# Fitting an antibody Fv to a YceI family protein

How can an antibody bury greasy side chains while satisfying the charges right beside them? The site on this YceI family protein from Cytophagales poses that problem, mixing isoleucine, methionine and tyrosine with basic residues and exposed backbone.

Target sequence: MTIIFNYLFTQTRDGFITRVPVRIQAGGLLEKGINLDTFNLNGVDLHQWMGKSLDVDIEGGIYSISGLADQ

Starting Fv: VH: EVQLVQSGAEVKKPGESLKISCKGSGYNFLKQGIGWVRQMPGKGLEWMGDILPGPNIITYSEKFKVQVTISADKSISTAYLQWSSLKASDTAMYYCARNNDPSEKNFDLGLEYWGQGTLVTVSS VL: DIVMTQTPLSLSVTPGQPASISCRSSQSLLHRNGINVLHWYLQKPGQSPQLLIYKGSNRASGVPDRFSGSGSGTDFTLKISRVEAEDVGVYYCSQTLQDPYTFGQGTKVEIK

Nothing here is measured: structures and effects on binding are all predicted. The prefixes H: and L: mark the binder's heavy and light chains, target residues have no prefix, and numbering is sequential along each chain. Each candidate is built on, and compared with, the best design so far, called the template.

## The CDR3 loops and their neighbors

The first candidate is H:N99S + H:P102V + H:D108S, all in CDR-H3. H:Asn99 hydrogen-bonds to Tyr7 in a target helix, H:Pro102 rests on Ile4, and H:Asp108 has no steady partner. Versus the template, this candidate is predicted to bind far worse. No reliable pose emerges, so the cause is unclear, though removing a proline could loosen the loop.

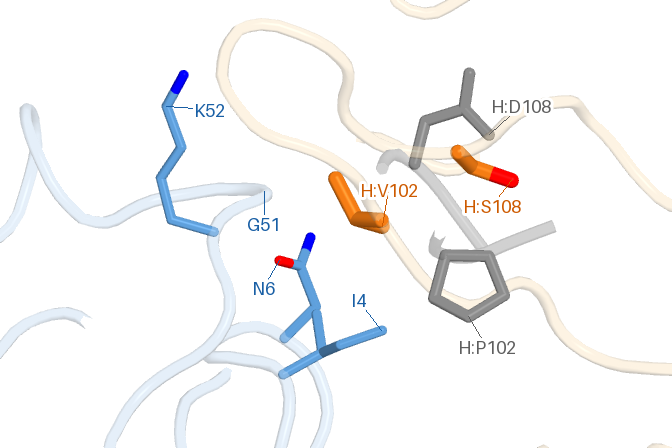
H:P102V and H:D108S, laid onto the template's pose near Ile4, Asn6 and Gly51, with old side chains gray, new ones orange and target residues blue. Only one of the repeated predictions is pictured each time, with dashes for its possible hydrogen bonds; some don't hold up in repeat predictions, and the text doesn't count them.

L:Y101H replaces a CDR-L3 tyrosine that hydrogen-bonds to Arg19. The mutant is expected to bind far more avidly than the template, and it becomes the new template. The histidine only grazes Arg19. H:Ile57 gains contact with Tyr7 and L:Gln27 with Arg13, while H:Thr59 loses its hydrogen bond to Arg19 and H:Pro102 leaves Ile4. These exchanges do not readily explain so large a gain; perhaps the smaller ring relieves crowding.

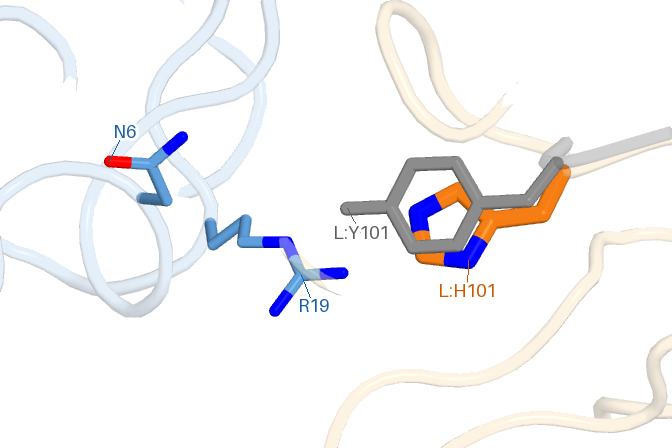
L:Y101H beside Asn6 and Arg19.

H:N106S + L:R32E changes a CDR-H3 asparagine that brushes Gly51 and a CDR-L1 arginine lying against His47. By prediction, this variant probably binds far worse, and it yields no trustworthy pose. L:Arg32 pairs with Asp45 in the starting design, so repulsion of the new glutamate is plausible, although the two mutations are not separated.

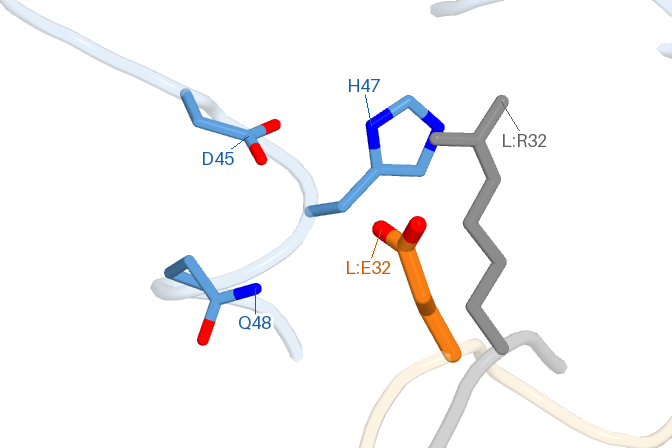
L:R32E with Asp45, His47 and Gln48.

In L:H31D + L:L97Y, the outgoing CDR-L1 histidine touches Met50 and the CDR-L3 leucine touches Gln11. The pair seems to enhance predicted affinity, and both mutations are carried forward. L:Asp31 stays against Met50. L:Tyr97 keeps the Gln11 contact, adds a backbone-to-backbone hydrogen bond with it, and bonds to the backbone of Thr12. The recently gained contacts of H:Ile57 and L:Gln27 lapse. The new hydrogen bonds are a tempting explanation, but this comparison cannot credit either mutation alone.

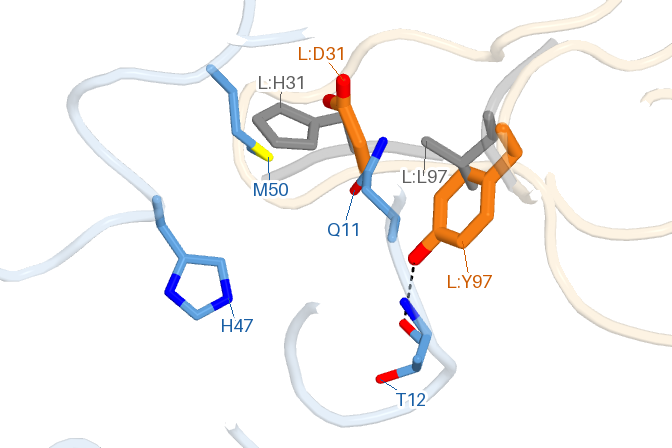
L:L97Y and L:H31D with Gln11, Thr12, His47 and Met50.

## CDR-H2 and the light-chain loops

H:N56D + L:R32F alters a CDR-H2 asparagine at the fringe of Tyr63 and the arginine on His47. In this variant, the modelled bond with the target is about as strong as in the template, which stays. H:Asp56 remains peripheral, while L:Phe32 lies against both His47 and Met50. A positive charge at L:32 therefore appears dispensable, at least when a ring supplies packing.

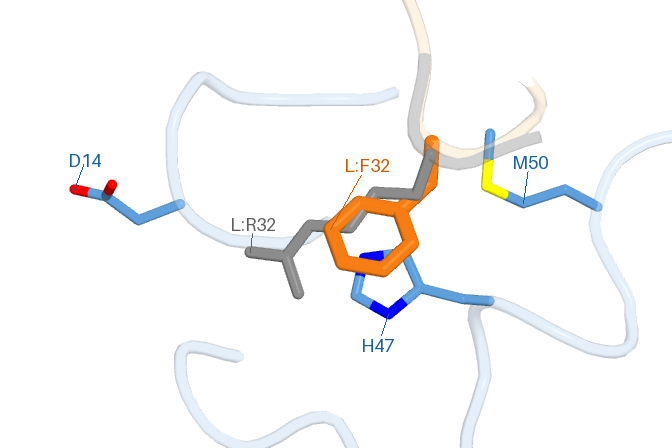
L:R32F near Asp14, His47 and Met50.

Next comes H:Q32I + H:T59E + H:D108V. H:Gln32 in CDR-H1 skims Tyr7, H:Thr59 in CDR-H2 leans on Arg19, and H:Asp108 just reaches Asn6. Versus the template, the trio is predicted to bind better, and all three are kept. H:Glu59 retains the Arg19 contact and forms a salt bridge with Lys32, and H:Ile57 returns to Tyr7. The two new hydrophobic residues remain marginal contacts. Charge pairing or a change in loop shape could contribute, but their shares are unknown.

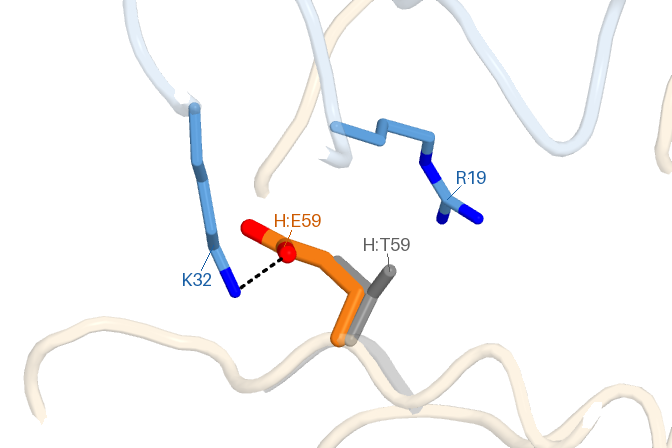
H:T59E with Arg19 and Lys32.

H:L52F + L:Q27Y puts aromatic rings in place of a CDR-H2 leucine that sits on Tyr7 and a CDR-L1 glutamine that grazes Arg13. The mutant is expected to bind less avidly than the template. H:Phe52 reaches Ile3 as well as Tyr7, and L:Tyr27 lies along Arg13 and bonds to its backbone. Meanwhile, L:Tyr97 trades its bonds to the Gln11 and Thr12 backbone for another hydrogen bond to Gln11. The added bulk may shift the binder's seating, so more contact need not mean a better fit.

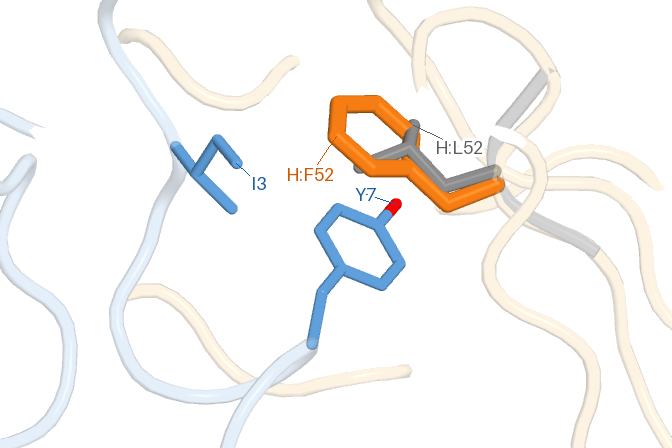
H:L52F beside Ile3 and Tyr7.

The next candidate is H:I57F + L:Y97L + L:D99Y. H:Ile57 nestles among Ile3, Tyr7, Val20 and Tyr63, and L:Tyr97 holds Gln11 and Thr12. L:Asp99 meets Thr10 through packing and a backbone hydrogen bond, and forms a salt bridge with Arg19. The variant probably binds far worse, according to a prediction that gives no dependable pose. An overfilled hydrophobic patch and a lost charge pair are both reasonable suspects.

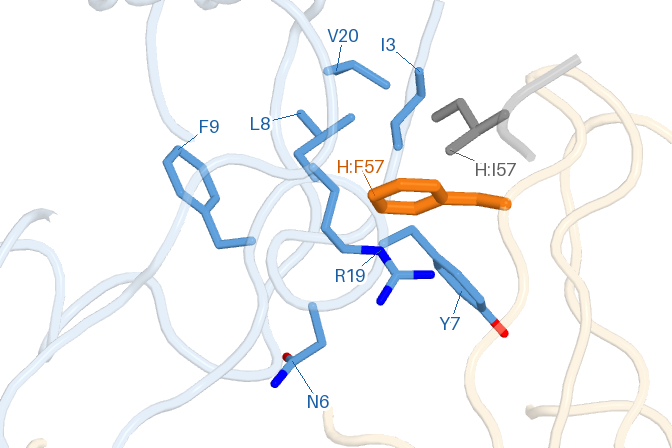
H:I57F amid target residues including Ile3, Tyr7, Arg19 and Val20.

H:I34L + H:E59T + L:Y97L changes a CDR-H1 isoleucine with no lasting target contact, the glutamate on Arg19 and Lys32, and the tyrosine on Gln11 and Thr12. The combination seems to leave computed affinity intact, and the template stands. The Lys32 salt bridge and the Thr12 bond disappear, but L:Leu97 keeps its hold on Gln11, and H:Asn56 gains a backbone hydrogen bond to Tyr63. Neither lost interaction looks essential, although compensation is possible.

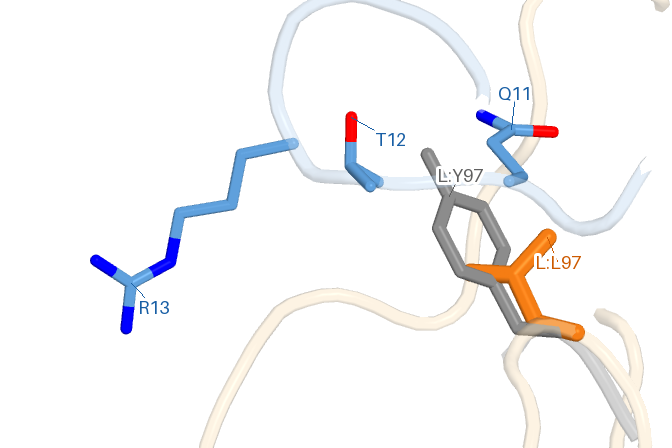
L:Y97L with Gln11, Thr12 and Arg13.

H:I58L reshapes a CDR-H2 side chain that hardly reaches Lys32. In this variant, the predicted bond with the target is about as strong as in the template, so the mutation is not adopted. The leucine only brushes Arg19 and Lys32, which suggests that its branching matters little to the interface.

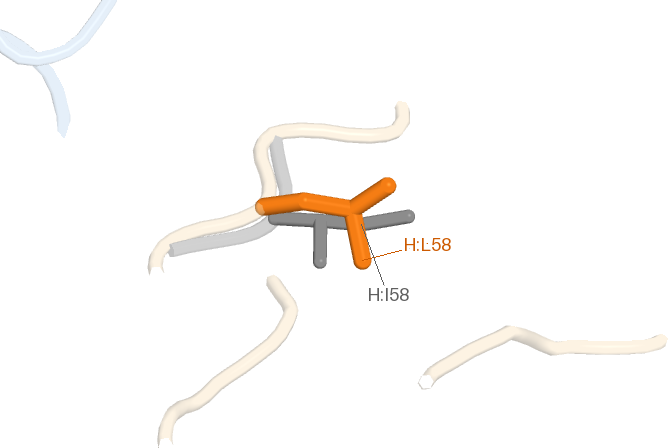
H:I58L, with no target residue close enough to be drawn.

## Polar side chains around the interface

L:D31V exchanges the aspartate against Met50 for a branched hydrophobic residue. Versus the template, it is predicted to bind far worse. The valine still touches Met50, H:Phe107 gains a backbone-to-backbone hydrogen bond with Gly51, and H:Ile57 loses Tyr7. These contacts do not account for the size of the drop. Aspartate may suit the shape or solvent exposure of CDR-L1 better, even with a methionine next door.

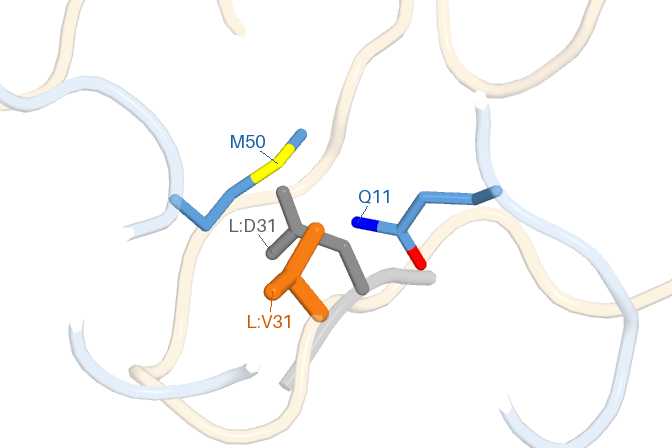
L:D31V near Gln11 and Met50.

L:R32K keeps the charge of the arginine, which in this template both rests on His47 and hydrogen-bonds to it. The mutant is expected to bind much as the template does, and arginine is retained. Lysine preserves the packing without the hydrogen bond. Taken with the phenylalanine candidate, this suggests that covering His47 is enough.

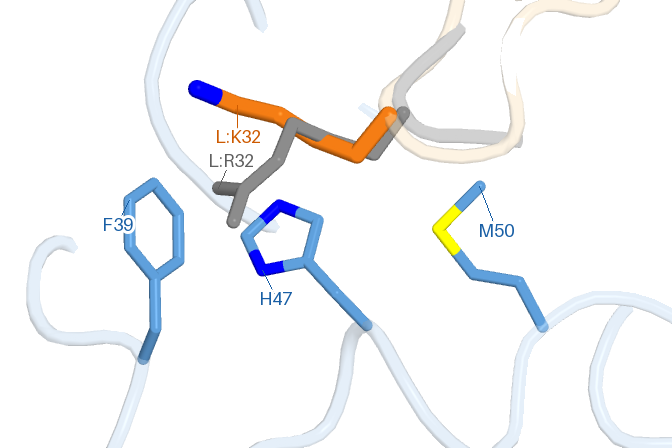
L:R32K with Phe39, His47 and Met50.

H:N99H + L:R32K + L:Y97L replaces the asparagine that touches and hydrogen-bonds to Tyr7, the arginine on His47, and the tyrosine on Gln11 and Thr12. As modelled, this variant probably binds worse. H:His99 keeps both kinds of contact with Tyr7, while L:Lys32 and L:Leu97 pack without hydrogen bonds. The larger histidine may fit less comfortably, or several small losses may add up.

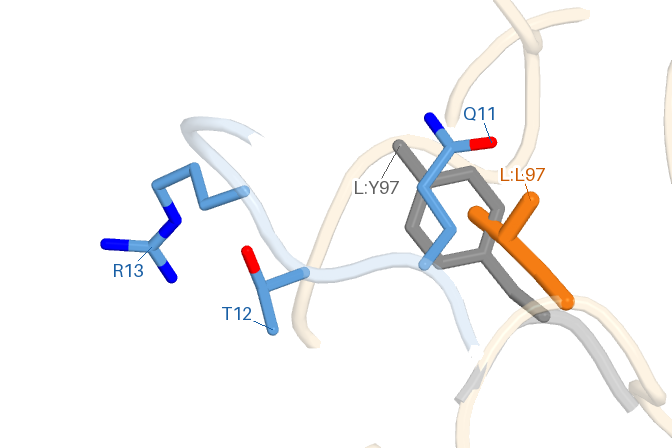
L:Y97L in the triple mutant, beside Gln11, Thr12 and Arg13.

L:Y97L alone tests the tyrosine that bonds to the backbone of Gln11 and Thr12. It seems to leave predicted affinity intact, and the template is unchanged. Leucine loses both hydrogen bonds but still lies against Gln11, so packing appears sufficient. By inference, L:H31D is the likelier source of the earlier paired gain. Likewise, H:N99H becomes the main suspect in the preceding candidate, since each of its companions is tolerated singly.

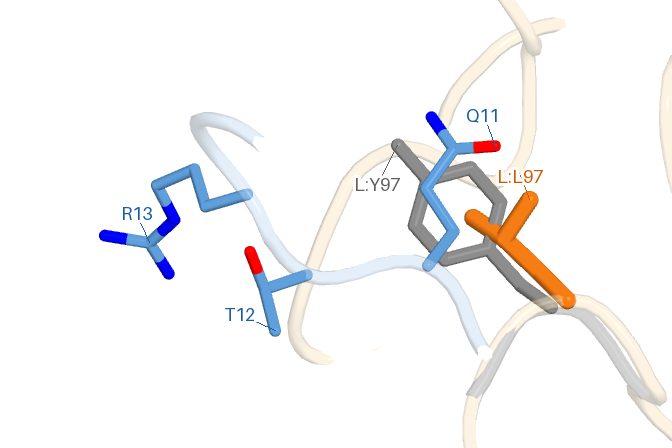
L:Y97L as a single mutation, beside Gln11, Thr12 and Arg13.

H:D50G removes a CDR-H2 side chain that forms a salt bridge with Arg19. In this variant, the computed bond with the target is far weaker than in the template, and no convincing pose is found. The likely reason is that Arg19 loses a counter-charge, though glycine may also leave a cavity or loosen the backbone.

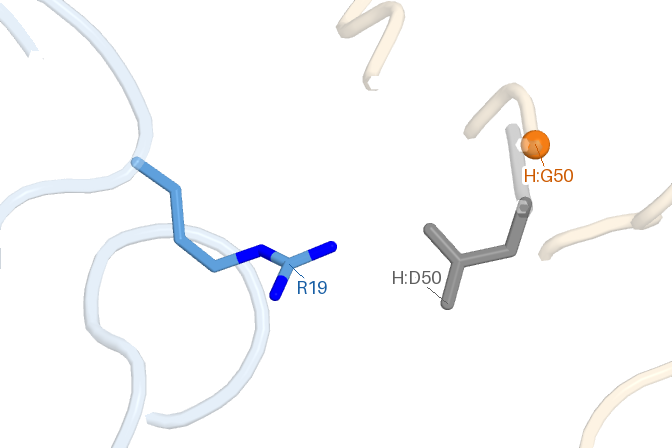
H:D50G beside Arg19.

## The whole interface

The best design carries H:Q32I + H:T59E + H:D108V + L:H31D + L:L97Y + L:Y101H. It is predicted to bind far better than the starting Fv, and its interface is modelled with confidence.

Final Fv: VH: EVQLVQSGAEVKKPGESLKISCKGSGYNFLKIGIGWVRQMPGKGLEWMGDILPGPNIIEYSEKFKVQVTISADKSISTAYLQWSSLKASDTAMYYCARNNDPSEKNFVLGLEYWGQGTLVTVSS VL: DIVMTQTPLSLSVTPGQPASISCRSSQSLLDRNGINVLHWYLQKPGQSPQLLIYKGSNRASGVPDRFSGSGSGTDFTLKISRVEAEDVGVYYCSQTYQDPHTFGQGTKVEIK

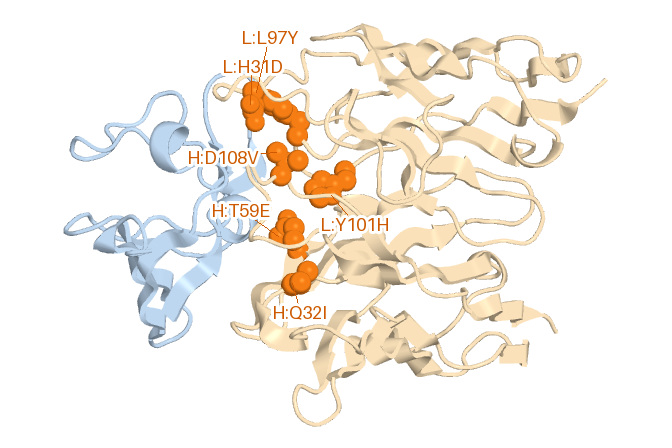
The final complex, with the target pale blue, the binder pale orange and side chains that differ from the start as orange spheres.

The predictions favor a binder that covers the target's N-terminal patch with hydrophobic side chains. H:Leu52, H:Pro55, H:Ile57, H:Phe107 and H:Leu109 together cover Met1, Ile3, Ile4, Asn6 and Tyr7, while the amide of H:Asn99 hydrogen-bonds to Tyr7. Candidates with phenylalanine at H:52 or H:57, or with H:Asn99 replaced, fare worse, although each also carries other mutations.

Around Arg19, they favor acidic partners, most clearly H:Asp50 and probably L:Asp99, along with histidine rather than tyrosine at L:101. Beside Met50, they strongly favor aspartate over valine at L:31. At L:32, arginine, lysine and apparently phenylalanine can all cover His47, whereas glutamate is best avoided.

There is more freedom at L:97, where leucine or tyrosine can pack against Gln11, and at H:58 and probably H:59. Overall, the predictions favor preserving the aspartates at H:50 and L:31 and the existing hydrophobic fit over adding bulk or hydrogen bonds for their own sake.